Scientist: The target is molybdopterin oxidoreductase from the Terrabacteria group, possibly just one domain of it.

Target sequence: MSTRILTCIVCPRSCRITVEDGGAEITGYGCRRGLKYAEQEIREPRRMLTTTVTVRGGILPRLPVVSSADIPRRLFPACLAELARVVVDAPVAYGQVIVKDIAGTGVDIVAARELAEKVG

Starting minibinder: GHKELEIEFDLKSQSLKELRKQLEDFIKENKDKMSKDDILIARDEYDAVIKRHPKANIYMVVVVDN

Co-folded model of the target and the binder:
């Protein structure tokens, strides 16, 4: 007795897929790949994670970071708890690994931009 | 006091103009929880990430100090 609407991302048509009762009924997909996407999304939604971490001695006090790949959303609380404790020293290079293997996922968290050391 | 605010971006289905509006609406809605520095940092995070991942589903976390 639950309904969820997904937007299919596998092709330009962006089909609206209706998911009922946790996946018991899936309608509105335009192709087999759209159905597979909906089934996967129901079981294990995955997103790229971006946040900021604390920087010492930088021109900004926080550094944008991003996951190197998609991470299951159910693991984001663990990822964010780990990232909340991270402090990095400027300068930071674009793509520098900030946390390796975040929360045991096999995915790295990397700097989303360079960040220069504050002079002074 | 440290809090996290969350927003999702679907870069595949929305234009950059629509995504930017989504960010600015989010900031407007949470303005009473965000300092001027928090807003500046959120925009920097958006700029650093959104332009470089044009076909991703992104879960963006905005850290706020209050």

Colleague: All the structures and binding outcomes here are computed predictions, not assay measurements.

Scientist: The first step is I41D. Binder I41, in helix 2, rests against target P61 and R62. Is the prediction a stronger binder, a weaker binder or no change?

Colleague: A weaker binder, so the starting sequence remains the working design. D41 leaves P61 and only grazes R62, and binder N57 loses its side-chain contact with target R47. Aspartate might seem a good partner for arginine, but this spot probably needs a nonpolar surface against the proline ring and the arginine's carbon chain.

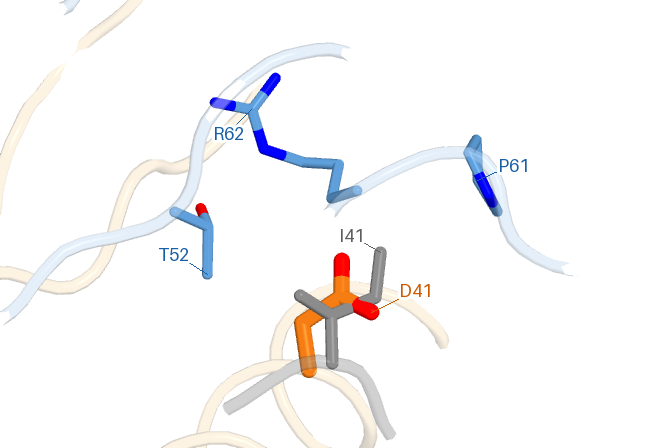
I41D near target T52, P61 and R62, with the old side chain gray, the new one orange and target residues blue. Dashes in these pictures mark polar contacts in a single prediction; only those that persist from model to model count as bonds in the text.

Scientist: Next is D37L/E45Q, both in helix 2. D37 has no lasting target contact. E45 hydrogen-bonds to target T50 and the T51 backbone, and touches T50, T51, T52 and P64. Does predicted affinity go up or down?

Colleague: Up, and this becomes the working design. L37 reaches target P61, and binder L40 now meets target L60. Q45 keeps the hydrogen bond to T50 and the packing against T51, T52 and P64, but not the backbone bond, while binder A48 loses P64. A larger hydrophobic patch could help, as could removing a partly buried charge, but the two replacements can't be credited separately.

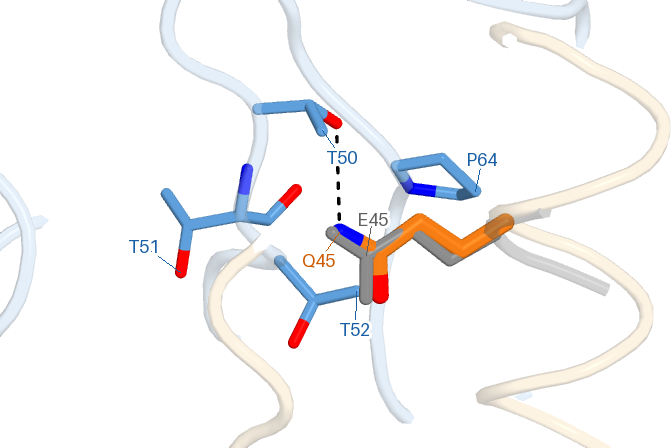
E45Q among target T50, T51, T52 and P64.

Scientist: Now I41D/R52K. Binder I41 still covers target P61 and R62, while R52, in helix 2, lies against target Y94 and hydrogen-bonds to the A112 backbone. Does this affect modelled binding?

Colleague: It seems to: binding weakens, and the pair is dropped. D41 again only skims R62. K52 loses Y94 and the hydrogen bond, just brushing A112. Binder L40 leaves target L60, though binder Y59 gains target R73. Lysine lacks arginine's flat guanidinium group, but I41D is already unfavorable alone, so the cost of R52K is unclear.

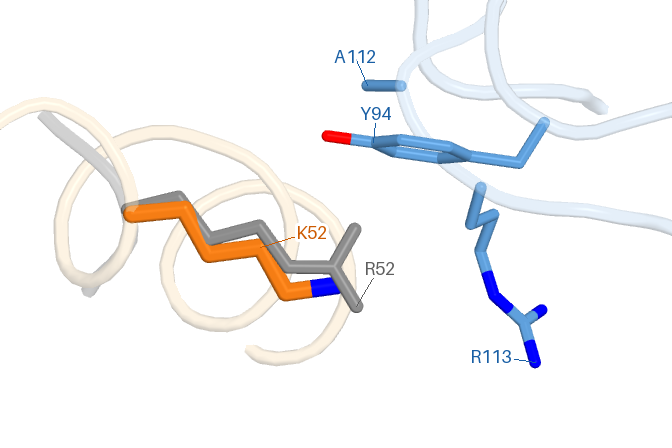
R52K beside target Y94, A112 and R113.

Scientist: Binder K36, in helix 2, has no regular target partner. Which prediction fits K36E: stronger, weaker or unchanged?

Colleague: Unchanged, so K36 stays. Glutamate finds no partner either, which is probably why reversing the charge matters so little.

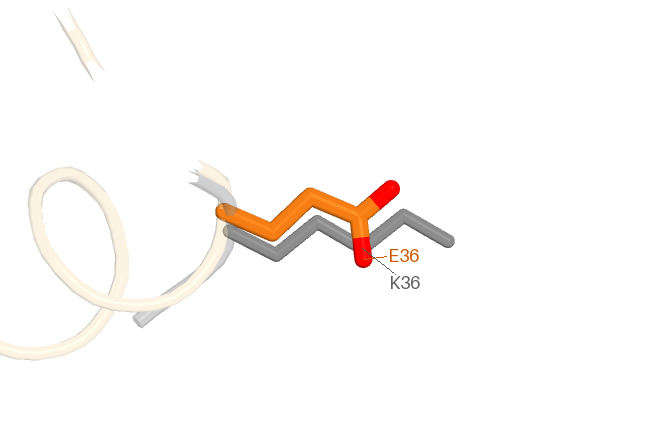
K36E, with no target residue near enough to draw.

Scientist: Take A56M/M60L. Binder A56, in a loop, touches target M48, and binder M60, in strand 2, touches target T50. Which way does computed affinity move?

Colleague: Down, so neither is kept. Both new residues hold the same partners, but binder H53 loses target M48. A bulkier residue at 56 may crowd that corner, or branched leucine may fit less well than flexible methionine at 60. This step can't distinguish the two.

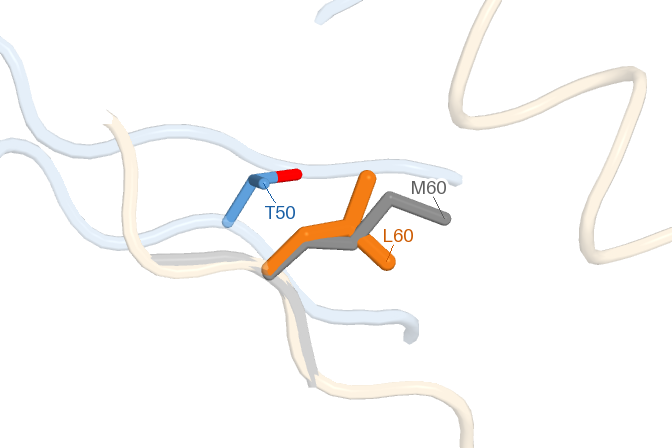
M60L by target T50, with the old binder overlaid on the new pose.

Scientist: Binder E4, in strand 1, just grazes target L80. Is E4Q expected to affect binding?

Colleague: It doesn't appear to, and E4 stays. Glutamine makes the same glancing contact, and binder Y59 picks up target R73. The charge at this edge position seems unimportant.

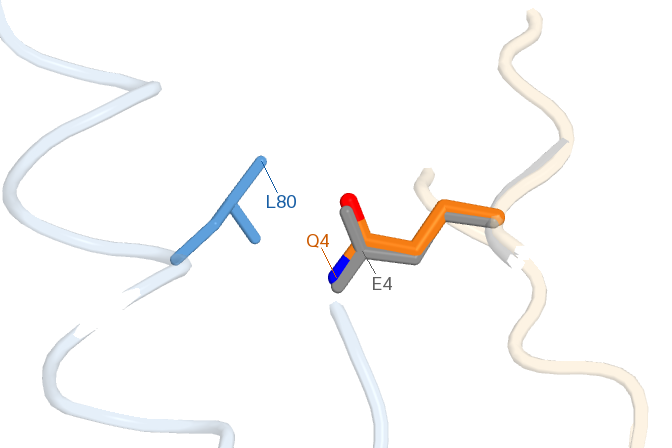
E4Q near target L80.

Scientist: Binder L40, in helix 2, sits against target L60. Would you sort L40R as predicted stronger, weaker or the same?

Colleague: The same, so leucine remains. Arginine hardly reaches L60, which suggests that this hydrophobic contact contributes little by itself.

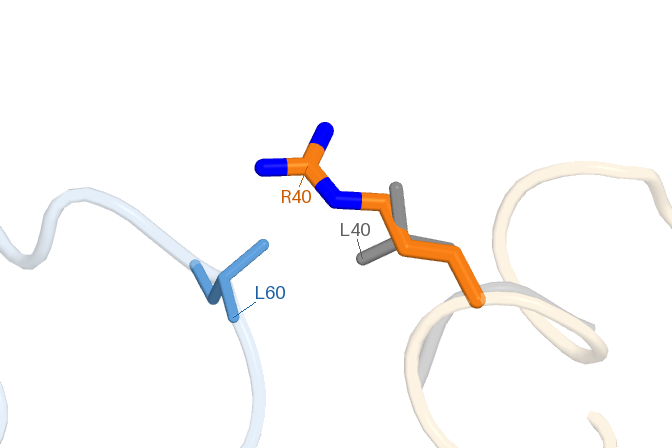
L40R next to target L60.

Scientist: And L37M, where the binder's leucine leans on target P61? Does the prediction rise or fall?

Colleague: Neither, it seems, and we keep L37. Methionine also covers P61, so either hydrophobic side chain appears to suit the proline ring.

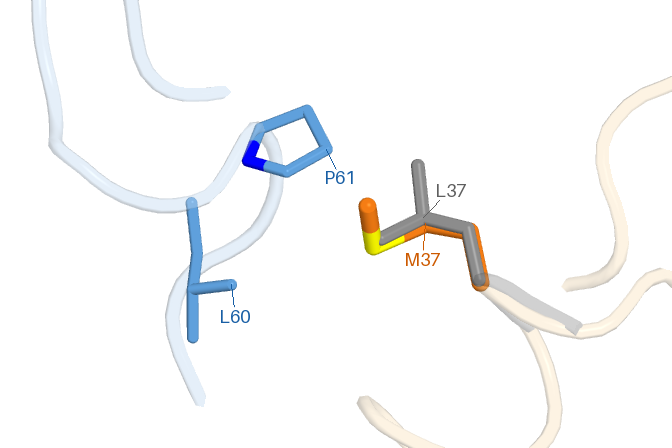
L37M alongside target L60 and P61.

Scientist: Binder L11 is in a loop, with no steady hold on the target. Does L11G change predicted binding?

Colleague: It seems to: binding improves, and G11 joins L37 and Q45 in the working design. Glycine doesn't touch the target either, but binder A48 regains target P64 and binder I58 meets target M48. Glycine allows backbone angles that leucine disfavors, so the loop may let the binder settle better. That is an inference, since no direct contact explains the gain.

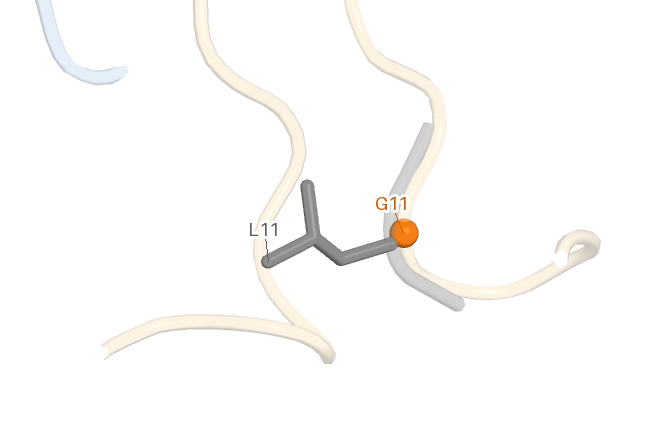
L11G, with the old binder overlaid on the new pose and no target residue within drawing range.

Scientist: Next, E8W/V49M. Binder E8, in strand 1, touches target R47 and forms salt bridges with R47 and R73. Binder V49, in helix 2, nestles against target T50 and V66. Stronger, weaker or no change in the model?

Colleague: Much weaker, and both are discarded. W8 lies against R47 but can't form salt bridges. M49 keeps its partners and binder Q45 gains a hydrogen bond to the target T50 backbone. However, binder A48 loses target P64 and R113, and binder R52 loses its bond to target A112. Lost charge pairing and a helix nudged outward could both contribute.

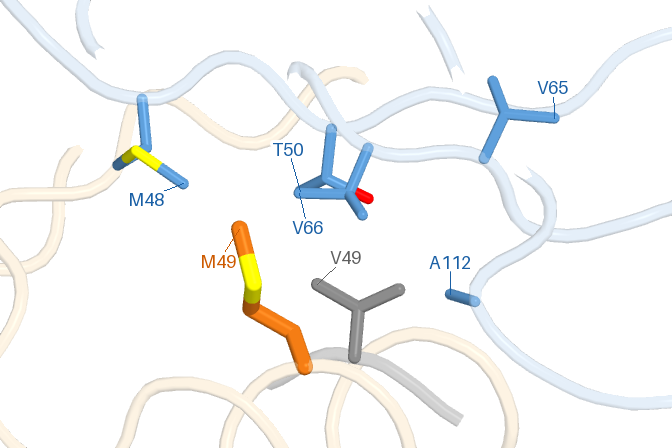
V49M amid target M48, T50, V65, V66 and A112.

Scientist: What about V49L alone, replacing the same valine against target T50 and V66? Up or down for predicted affinity?

Colleague: Down, so valine stays. Leucine retains both partners, yet binder A48 again loses target P64, and the bond from binder R52 to target A112 again breaks. Binder E8 also packs less against target R47. With leucine and methionine showing similar disruption, the space probably fits valine and little more.

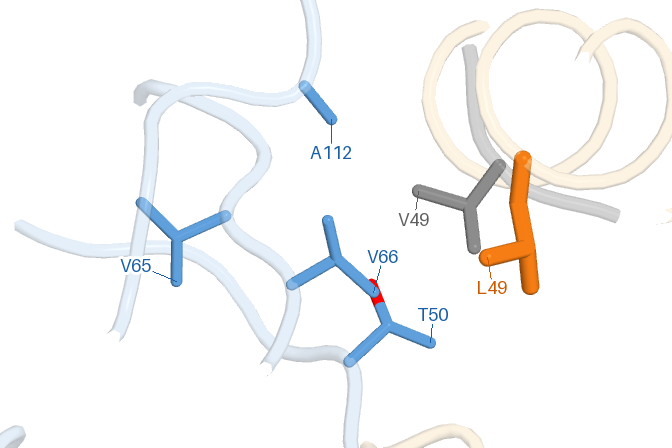
V49L among target T50, V65, V66 and A112.

Scientist: Binder D44, in helix 2, touches target R113 and forms a salt bridge with it. Does D44E affect computed binding?

Colleague: Apparently not, and D44 is retained. Glutamate preserves the salt bridge, though packing loosens there and between binder E8, L40 and Q45 and target R47, L60 and T52, respectively. The charge may matter more than the length.

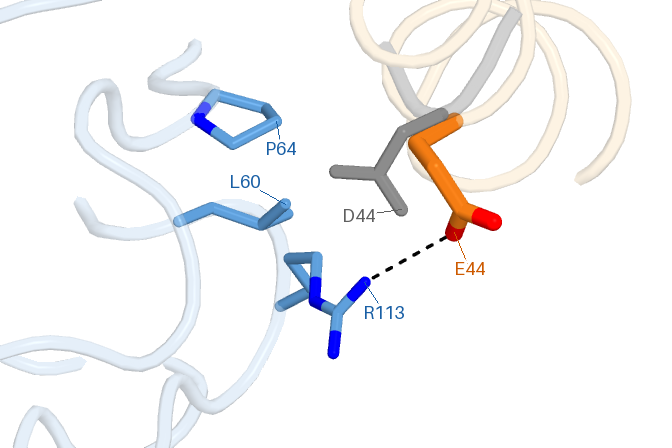
D44E near target L60, P64 and R113.

Scientist: Binder Y59, in strand 2, makes backbone hydrogen bonds with target M48 and T50, and its ring meets target R73 and F76. Which bin does the prediction give Y59S: stronger, weaker or unchanged?

Colleague: Unchanged, so tyrosine stays. Serine keeps the backbone bonds, still touches F76 and hydrogen-bonds to target R47 and R73. Binder E6 gains a salt bridge with R73, and binder F9 a backbone hydrogen bond to R47. The strand pairing doesn't need the ring, and the new polar contacts plausibly offset its loss.

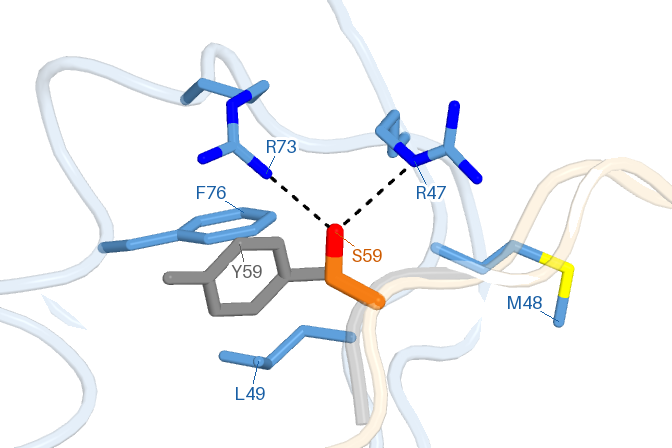
Y59S with target R47, M48, L49, R73 and F76.

Scientist: Consider E4D/V63A. Binder E4 brushes target L80, and binder V63, in strand 2, touches target R62. Is affinity expected to climb or drop?

Colleague: Neither, and the pair isn't adopted. D4 falls out of contact, while A63 still reaches R62. These edge positions seem to tolerate shorter side chains.

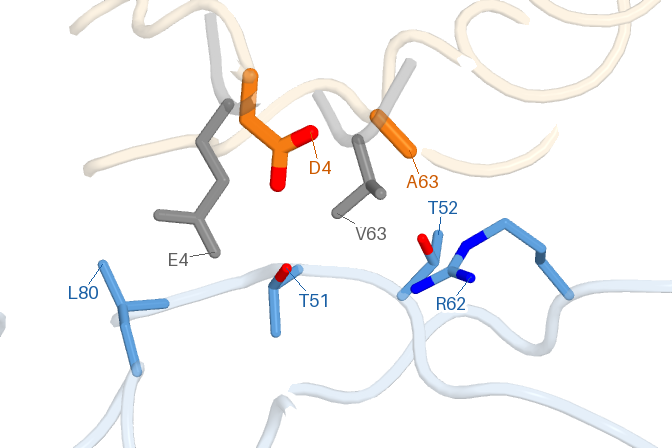
V63A and E4D with target T51, T52, R62 and L80.

Scientist: L16K/L23F changes two helix 1 residues with no persistent target contacts. Is there any effect on modelled binding?

Colleague: None is apparent, so both leucines remain. Neither new side chain engages the target, which likely explains it.

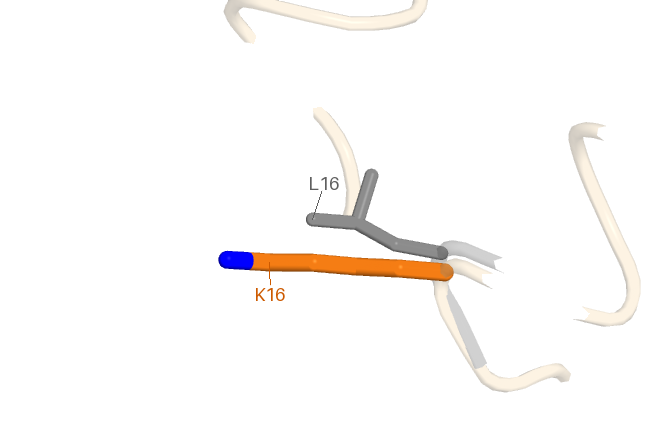
L16K, with the old binder overlaid on the new pose and no target residue close enough to show.

Scientist: Binder D32, in helix 1, and N66, at the chain's end, also lack regular target partners. Is D32S/N66Q predicted stronger, weaker or the same?

Colleague: The same, and the working design stands. Both positions stay off the interface. Binder E8 loses its packing and salt bridge with target R47 but keeps R73, so the R47 pairing may be dispensable.

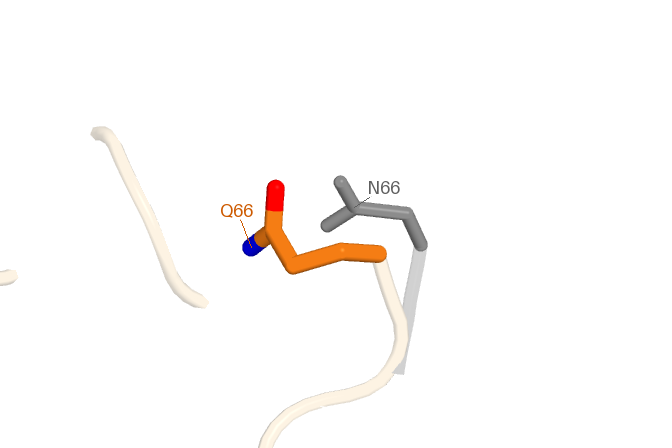
N66Q, with no target residue in drawing range.

Scientist: Now D44R/Q45Y. Binder D44 pairs with target R113, while binder Q45 hydrogen-bonds to target T50 and touches T51, T52 and P64. Does this push predicted affinity up or down?

Colleague: Sharply down, so both are rejected. R44 touches target L60 and R113, putting positive charge beside positive charge. Y45 lies along T50, T51 and T52 and hydrogen-bonds to the backbone of the latter two. Binder A56 and V61 gain contacts too, but binder L40, I41 and A48 lose target L60, P61 and P64, respectively. Repulsion, tyrosine's bulk or both may unseat the helix despite the new bonds.

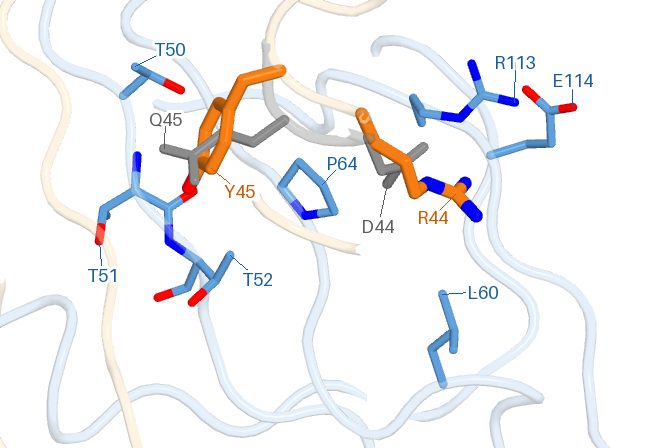
Q45Y and D44R near target T50, T51, T52, L60, P64, R113 and E114, with the old binder overlaid on the new pose.

Scientist: Binder L16, in helix 1, sits clear of the target. Does L16R affect the binding prediction?

Colleague: It doesn't appear to, and leucine stays. Arginine makes no steady contact, like lysine earlier. Binder E8 and A48 lose packing against target R47 and P64 without evident cost, so those contacts alone probably don't decide outcomes.

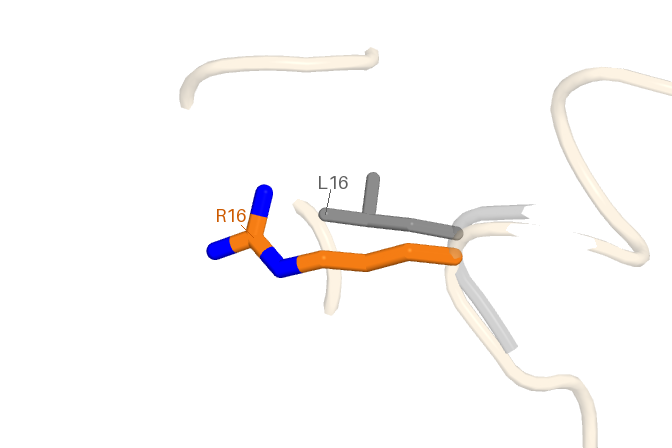
L16R, with no target residue nearby to draw.

Scientist: Which design comes out best overall?

Colleague: The one carrying L11G/D37L/E45Q. It is predicted to bind far better than the start, with a confidently modelled interface.

Final sequence: GHKELEIEFDGKSQSLKELRKQLEDFIKENKDKMSKLDILIARDQYDAVIKRHPKANIYMVVVVDN

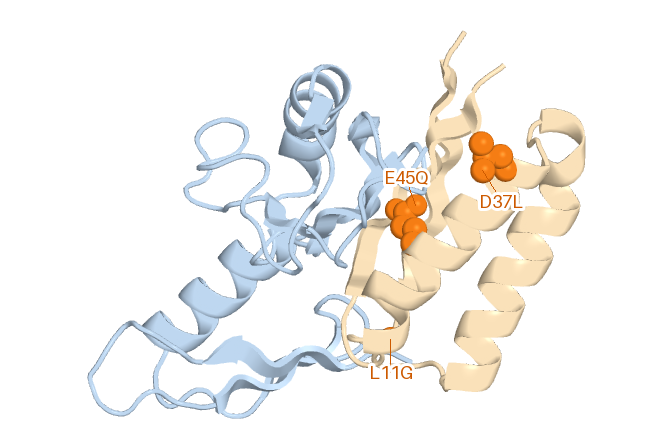
The whole final complex, with the target pale blue, the binder pale orange and side chains that differ from the start as orange spheres.

Scientist: So what does this target want from a binder?

Colleague: The predictions favor a strand and a helix working together. Binder N57, Y59 and V61 pair through their backbones with target M48 and T50, and position 59 accepts tyrosine or serine.

On helix 2, they favor hydrophobic I41 against target P61 and R62, small A48, and compact V49 against target T50 and V66. Leucine or methionine at 37 covers target P61, and Q45 hydrogen-bonds to target T50, though 37 and 45 only improve the design as a pair in these steps. Binder R52 reaches target Y94 and A112, and glycine is favored in the loop at 11.

The best design also faces the target's arginines with acids: E8 toward R47 and R73, and D44, for which glutamate also serves, toward R113. Avoid aspartate at 41 and side chains larger than valine at 49. The combinations A56M/M60L, E8W/V49M and D44R/Q45Y are also predicted to weaken binding, the latter two severely.